Q: The target is an IclR family DNA-binding transcriptional regulator from Pseudomonadota: MKTVGPSDRLLAVMEYLMAAGPEPVKQVQISRDLGIPTATVNRIVRTLAERGYLFQTSEKYCIPNFRLIRNVPMSEGYLSVLSELMTEITATHKVSVEAVVVTGFDLFWHSRTELPDASVAIRAVRGFRRSLWELDAMSRLYLSRLGWDEVSYRFFTGGFFRSGLEMGGLAPTEARRIIESVADTVFDYDFDGNHVGVRRFATIIEDENGKFLHLLSIAEAAVPVRDKDKHIAEKRDILRDARERLKAQIKAEASGARPHYPNLKVVK

The starting design is a 74-residue minibinder: GSFDDLKRRLAEKGITLEPNFPPSKREFDLEGMTEEEKFRRFVELLRKYFEKLGLPFDLTEEELRRLSNIFFNQ

A model of the two together, with the target as the first chain:
């Protein structure tokens, strides 16, 4: 028999609010429908409100202000393959490789591999964040997968701006055009680099249902190269191969192909 | 407590809990704004958010001040 803990009740209330959508919900309704005592619902609602995940009106209505976002596959198998692949790319091609997830309104650096004598000019490390309002290659790729209706719904409170040496503001119509321009591609780049001189090439990794999961990028100093088109093509090929290998891992896990762990403790 | 335990359990599954509002405050030029100007900007944005959701904007000034403080002190 499963034990219902405090976090299970909190999750139940949150699931109830998500199912109601943006519509206001009264605390007594939550209590009645979930069979959770009124005092417990009140404490949960206060906790959510104090943390900014809920607006509570003076009339006891609860307006949800949260969402749950799947960012990176949870499996140890995927993370192991990702880590090994990133290390292989760095060693073979002498580039920094970055796994970047989306959290809230930010790109978030989950992990990175780099050459042993990494350049100071590429300072993104684990935990580094950049705003999705900056329309760099990774932001463009992610936002294009949301579709403009969703982007305009979530991002209406601010203004998008260009990535590059000059970070000029963008009118909504121009931001839309830029974001929609990459909707049918899985690869994009900012060849001239960002305001701190970092050039990135990026691709999308999708889950088994074709939904956005995370970004994979190659970062380098934005120095001149001998053959720009060849340089871009080489980075595209590296990322395409990586994307296909990660897709294979995701498909294998989704098909229920589970590794049989050796029974090191039991059999014998 | 229970909220931190829930966030940990969600994180183990690769799931992040995020607020829908407010968006990143780096989109505001807060330099040179008085505290009252910041509050009014917050209210303007929250009103647009409620309007987009089709919800009545019936929060009291006290409630709005509390929410604004959460927004600017995150």
């Amino acid at each position: 028999m499963k034990t219902v803990g405090p976090s299970d009740r909190l999750l139940a209330v949150m699931e109830y609010l998500m199912a109601a959508g943006p519509e206001p919900v009264k605390q007594v309704q939550i209590s009645r429908d979930l069979g959770i005592p009124t005092a417990t619902v009140n404490r949960i609602v206060r906790t959510l409100a104090e943390r900014g995940y809920l607006f509570q009106t003076s009339e006891k209505y609860c307006i949800p202000n949260f969402r749950l976002i799947r960012n990176v596959p949870m499996s140890e198998g995927y993370l192991s393959v990702l880590s090994e692949l990133m290390t292989e790319i760095t060693a073979t091609h002498k580039v920094s490789v970055e796994a970047v997830v989306v959290t809230g309104f930010d790109l978030f650096w989950h992990s990175r591999t780099e050459l042993p004598d990494a350049s100071v000019a590429i300072r993104a490390v684990r935990g580094f964040r950049r705003s999705l309002w900056e329309l760099d290659a990774m932001s463009r790729l992610y936002l294009s997968r949301l579709g403009w209706d969703e982007v305009s719904y979530r991002f209406f409170t601010g203004g998008f701006f260009r990535s590059g040496l000059e970070m000029g503001g963008l009118a909504p119509t121009e931001a839309r055009r830029i974001i929609e321009s990459v909707a049918d591609t899985v690869f994009d780049y900012d060849f001239d680099g960002n305001h701190v001189g970092v050039r990135r090439f990026a691709t999308i990794i999708e889950d088994e249902n074709g939904k956005f999961l995370h970004l994979l990028s190659i970062a380098e100093a934005a120095v001149p190269v001998r053959d720009k088109d060849k340089h871009i093509a080489e980075k595209r090929d590296i990322l395409r191969d990586a994307r296909e290998r990660l897709k294979a891992q995701i498909k294998a896990e989704a098909s229920g192909a589970r590794p049989h762990y050796p029974n090191l403790k039991v059999v014998k | 407590g229970s909220f931190d335990d829930l966030k940990r359990r969600l994180a183990e599954k690769g799931i992040t809990l995020e607020p829908n509002f407010p968006p990143s405050k780096r989109e505001f030029d807060l330099e040179g704004m008085t505290e009252e100007e910041k509050f009014r900007r917050f209210v303007e944005l929250l009103r647009k958010y409620f309007e987009k959701l089709g919800l009545p904007f019936d929060l009291t000034e006290e409630e709005l001040r509390r929410l604004s403080n959460i927004f600017f002190n995150q």

How does it sit?

A: All structures here are modeled, and every binding outcome is predicted from them rather than measured. The binder's first helix rests against target L10, L11, M14 and Y53. A short strand follows, pairing its backbone with target R67 and I69, and the second helix covers target F55, I63 and F156.

Q: What happens in the first trial, with F3→Y and E18→N in the binder?

A: Predicted binding is greatly reduced. F3 normally nestles among target L10, T47, L48, R51 and Y53, while E18 pairs with the backbone of target R67 and hydrogen-bonds to T103. The variant cannot be placed reliably, so neither substitution can be singled out.

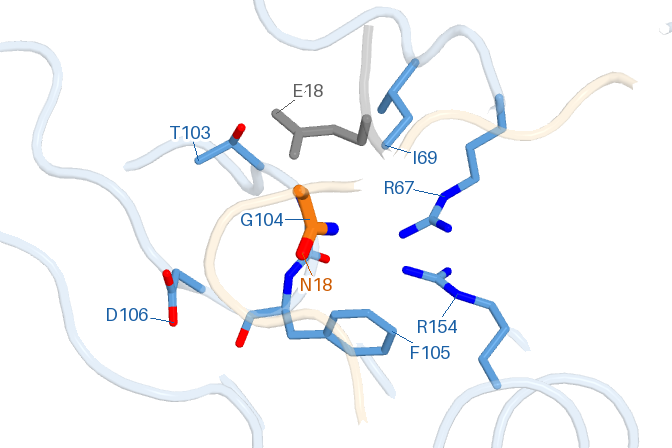
E18→N, overlaid on the earlier pose near target R67, I69 and T103, with the old side chain gray, the new one orange and target residues blue. Throughout, dashed lines are the polar contacts of just the one model drawn; the text follows the consensus of the predictions, so the two can differ.

Q: And F3→Q with N20→F?

A: This pair is strongly disfavored by the calculation. It puts a polar group in F3's largely hydrophobic site and removes the amide of N20, a residue that hydrogen-bonds with target N65, F66 and R67. Either could matter, but the new pose is too uncertain to say.

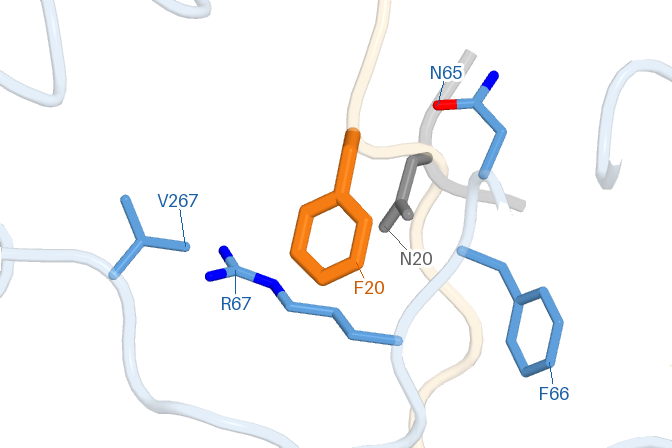
N20→F beside target N65, F66 and R67.

Q: What about E27→H alone?

A: It is predicted to bind more weakly. E27 hydrogen-bonds to target S131 and leans on W133. Histidine may not reproduce those contacts, though no dependable pose shows what it does instead.

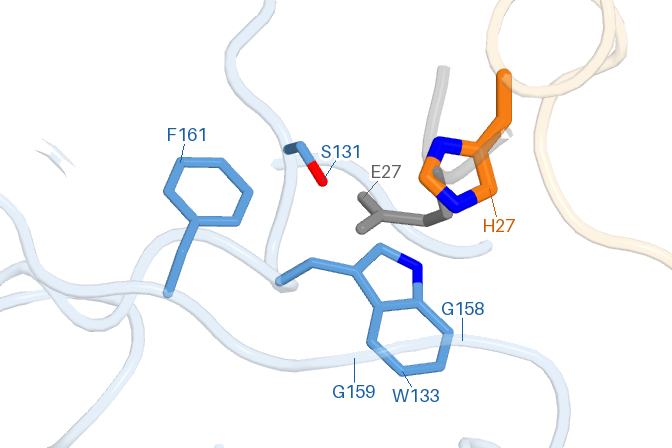
E27→H, overlaid on the earlier pose near target S131 and W133.

Q: How do L6→V and K48→E fare?

A: Predicted binding is improved, making this the current lead. The smaller valine keeps target L10 and L11 and trades M14 for S7. In the second helix, E48 only grazes target F156, where lysine rested, and binder L45 leaves target T157. These contacts do not readily explain the gain.

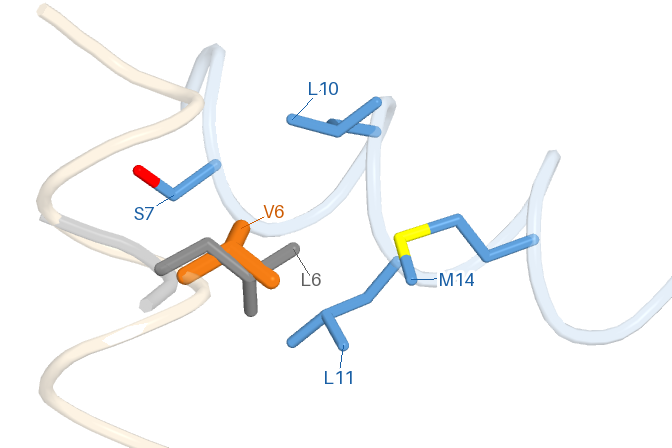
L6→V among target S7, L10, L11 and M14.

Q: On that background, what do P23→F and L67→Y do?

A: Together they are predicted to be helpful, and both join the current lead. Y67, in the third helix, keeps leucine's contact with target F55, adds G52 and hydrogen-bonds to the L54 backbone. P23 only brushes target T157, and F23 finds no lasting partner. Elsewhere, binder Y49 and L53 gain target I63, while binder N20 loses some contacts. Tyrosine's ring and hydroxyl offer a plausible explanation, but the trial does not isolate them.

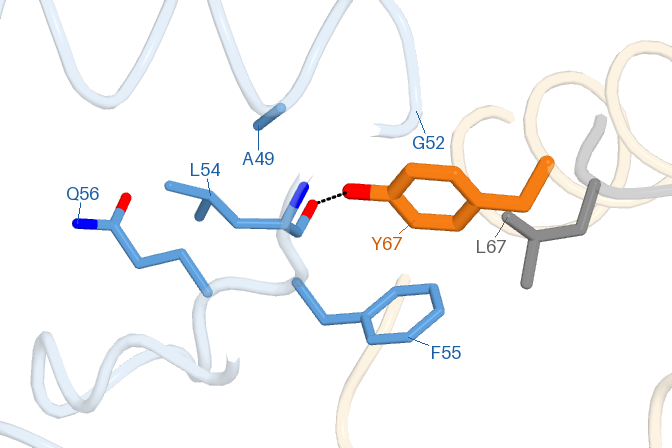
L67→Y beside target G52, L54 and F55.

Q: What follows from F50→M and I70→W?

A: The variant is predicted to bind much more weakly. F50 lies against target F55 and I63, whereas methionine scarcely reaches T57 and I63. W70 keeps isoleucine's contact with target R51, adding a hydrogen bond to its backbone and contact with G52, but binder F3, P19 and F21 each lose an interaction. Lost aromatic packing or tryptophan's bulk could be responsible.

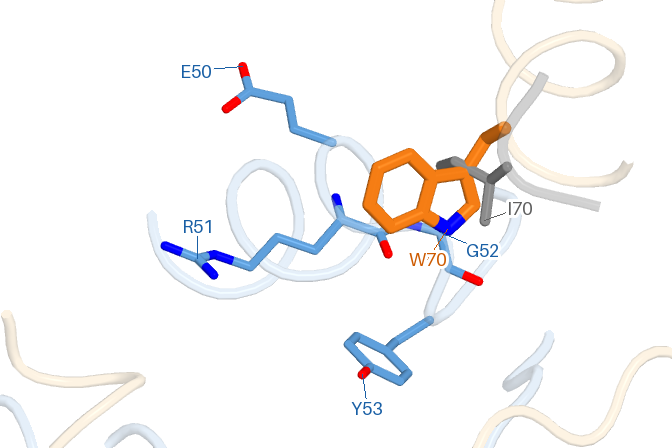
I70→W near target R51 and G52, with the old binder overlaid on the new pose.

Q: And N20→I with R26→S?

A: Predicted binding is reduced. I20 retains asparagine's backbone hydrogen bond to target N65 and its packing against F66 and R67, and neither residue at binder loop position 26 has a steady partner. The contacts leave this loss unexplained.

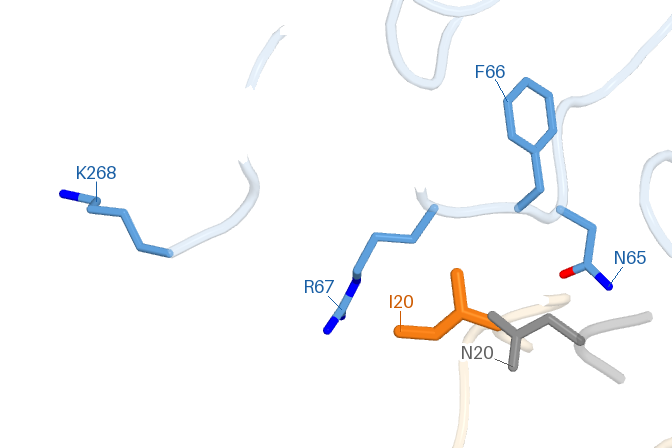
N20→I beside target N65, F66 and R67.

Q: How about D4→E with N20→H?

A: Predicted binding is essentially unchanged, so the current lead stays. E4 preserves the salt bridge to target R51. H20 keeps the backbone pairing and additionally reaches target G104 and F105, while binder F3 loses target T47 and binder E18 loses target I69.

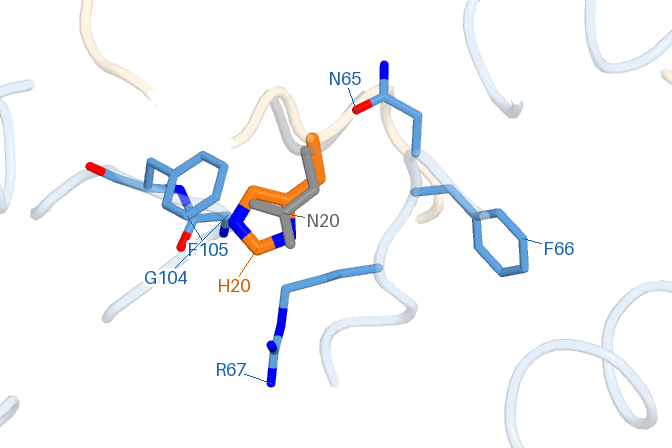
N20→H near target N65, F66, R67, G104 and F105, with the old binder overlaid on the new pose.

Q: What does K13→V do?

A: It is predicted to be harmless, but is not carried forward. This first-helix lysine only skims target M74 and Y261, and valine makes no stable contact, so there seems little to lose. Binder D5 also gives up its hydrogen bond to target S7.

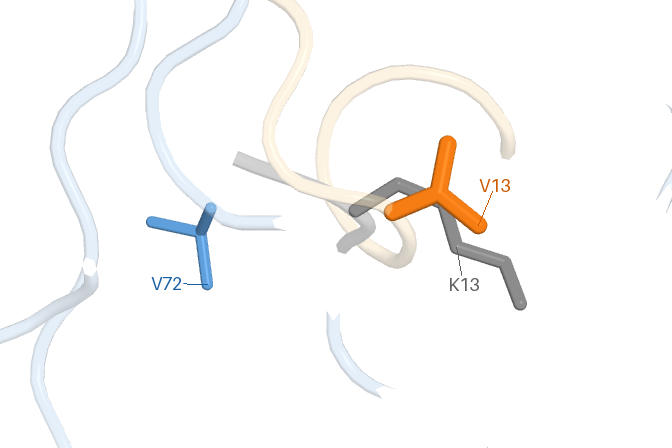
K13→V near target V72, with the old binder overlaid on the new pose.

Q: And the charge reversal R26→D?

A: The calculation has no real preference, and R26 stays. Neither side chain engages the target consistently here, which probably explains the indifference.

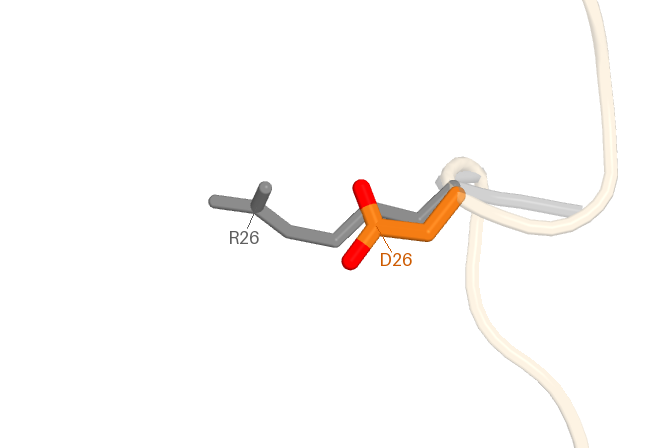
R26→D, with the old binder overlaid on the new pose and no target residue close enough to draw.

Q: What about L59→F?

A: Predicted binding is about the same. This loop leucine lightly touches target F55 and Q56. Phenylalanine settles more fully against F55, but that does not displace the current lead.

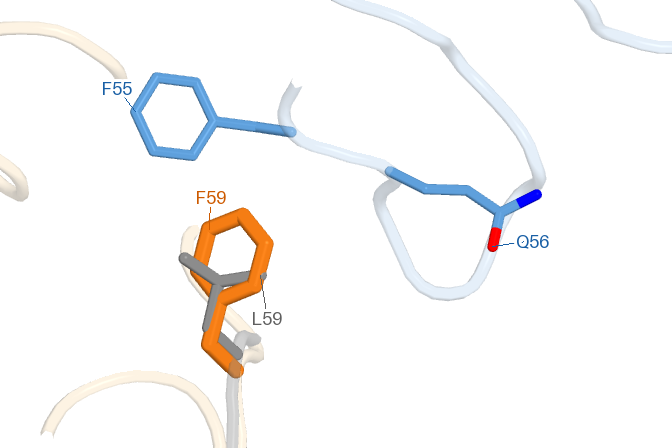
L59→F near target F55 and Q56, with the old binder overlaid on the new pose.

Q: How does the trial of S2→D and F3→L turn out?

A: The pair is predicted to be harmless, and is not kept. D2 touches target P6 as serine does, and L3 retains phenylalanine's partners except target L48. Binder E18 gains a salt bridge to target R129, and binder K7 hydrogen-bonds to target Y53 while nearing the like-charged R51.

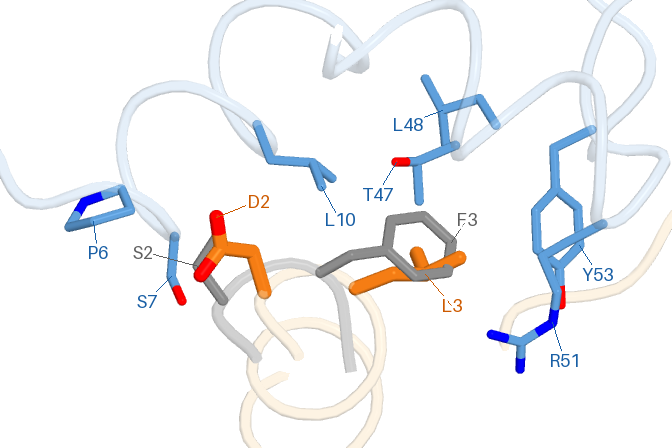
S2→D and F3→L near target P6, L10, T47, L48, R51 and Y53.

Q: And F3→I alone?

A: It is favored by the calculation and enters the current lead. Isoleucine holds target L10, T47 and Y53 while releasing L48 and R51, and binder K7 again reaches target Y53, close to R51. A compact, beta-branched hydrophobe may fit this site better than a ring. Leucine makes similar contacts without a gain, albeit alongside S2→D, so the reason remains tentative.

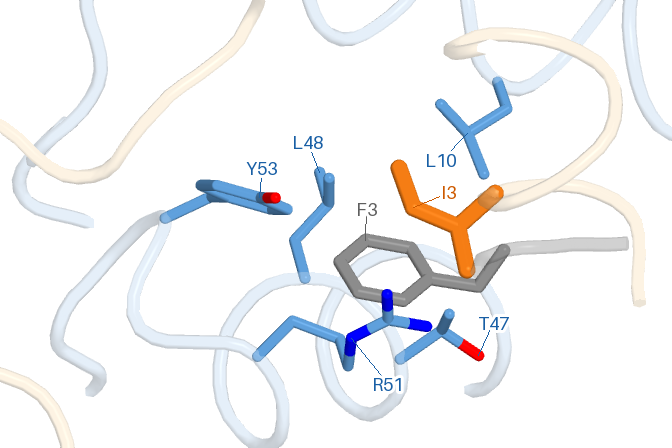
F3→I among target L10, T47, L48, R51 and Y53.

Q: What happens with S2→D and R26→S?

A: Predicted binding is effectively unchanged, and neither is retained. D2 keeps target P6 but loses a backbone hydrogen bond to S7. In the current lead, R26 lies near the like-charged target R123, and serine removes that proximity. The effects may be small or may cancel.

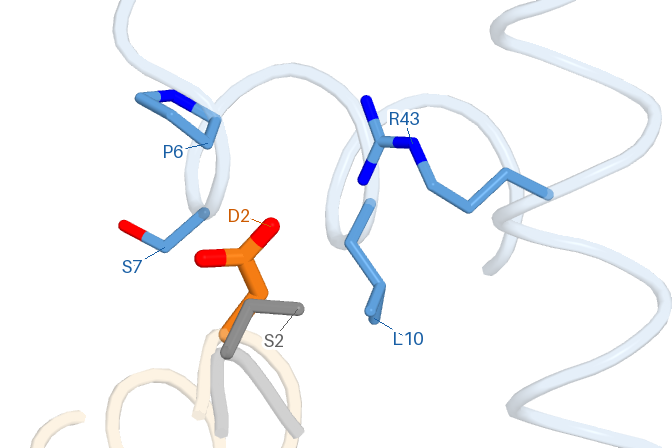
S2→D near target P6, S7, L10 and R43.

Q: What about L17→F in the strand?

A: This substitution is predicted to be harmful. Leucine fits among target M14, Y53, F66 and L68. Phenylalanine loses F66, and although binder P19 gains target G52, binder S2 and F21 lose backbone hydrogen bonds. The larger ring may shift how the binder sits.

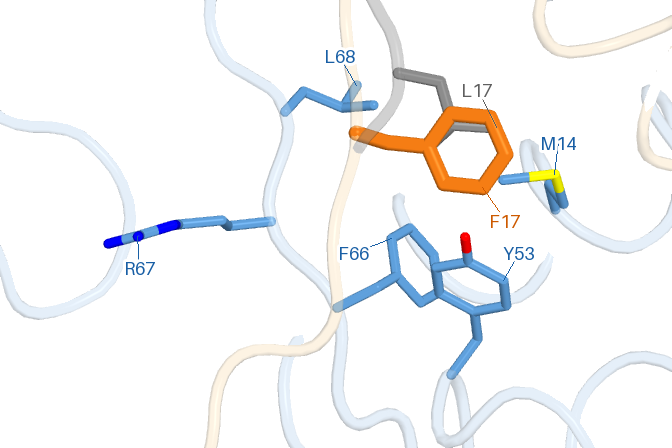
L17→F among target M14, Y53, F66 and L68.

Q: And S2→E with I15→L?

A: The variant is predicted to bind about as tightly as the current lead, which stands. E2 keeps target P6 and exchanges the S7 hydrogen bond for contact with L10 and a salt bridge to R43. Binder position 15 switches from target L68 to R70.

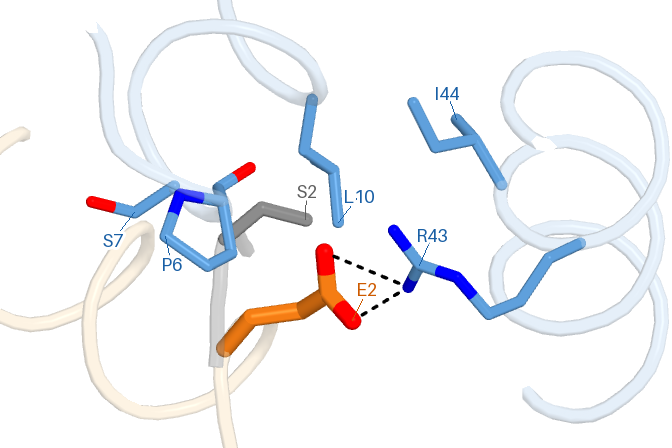
S2→E near target P6, S7, L10 and R43.

Q: How do E18→D and K52→Y fare?

A: They are disfavored by the calculation. E18 forms salt bridges with target R67 and R129 and rests on I69, whereas the shorter aspartate keeps only the backbone pairing. K52 just grazes target F156, while Y52 hydrogen-bonds to the target S152 backbone, and binder I15 gains target R70. Lost reach at position 18 is a likely cause, though it is not isolated.

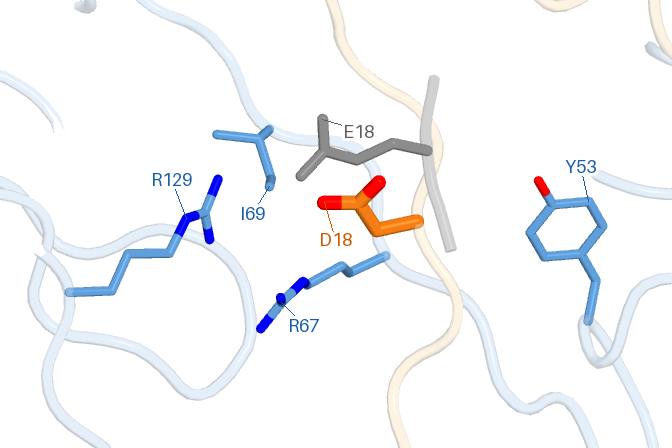
E18→D near target R67, I69 and R129.

Q: Which design is best overall?

A: The one carrying F3→I, L6→V, P23→F, K48→E and L67→Y. Its interface is modeled with confidence, and its predicted binding is greatly improved over the start: GSIDDVKRRLAEKGITLEPNFPFSKREFDLEGMTEEEKFRRFVELLREYFEKLGLPFDLTEEELRRYSNIFFNQ

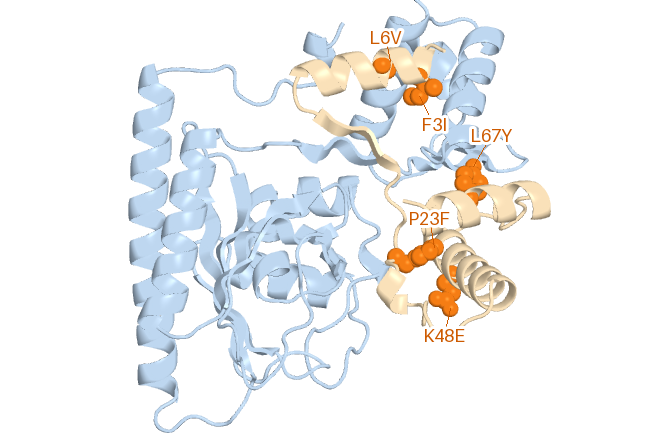
The final complex, with the target pale blue, the binder pale orange and side chains that differ from the start as orange spheres.

Q: What does this target want from a binder?

A: The predictions favor compact hydrophobic residues on the first helix, with I3 and V6 around target L10, and an acid at binder position 4 facing target R51. Along the strand, they favor backbone pairing through binder T16, E18 and the adjoining N20, leucine at 17 in the hydrophobic pocket, and probably glutamate's length at 18 to reach target R67 and R129. Over target F55 and I63, they favor a hydrophobic, aromatic-rich cover that includes binder F21, Y49, F50 and Y67, with Y67 also bonding to the target backbone.

Binder positions 2, 13, 26 and 59 appear tolerant, and extra contacts alone do not ensure a predicted gain. The clearest substitutions to avoid are L17→F and, in the starting design, E27→H. Tyrosine or glutamine at 3, shorter residues at 18, phenylalanine or isoleucine at 20, and F50→M with I70→W are also disfavored, though that evidence comes only from paired substitutions.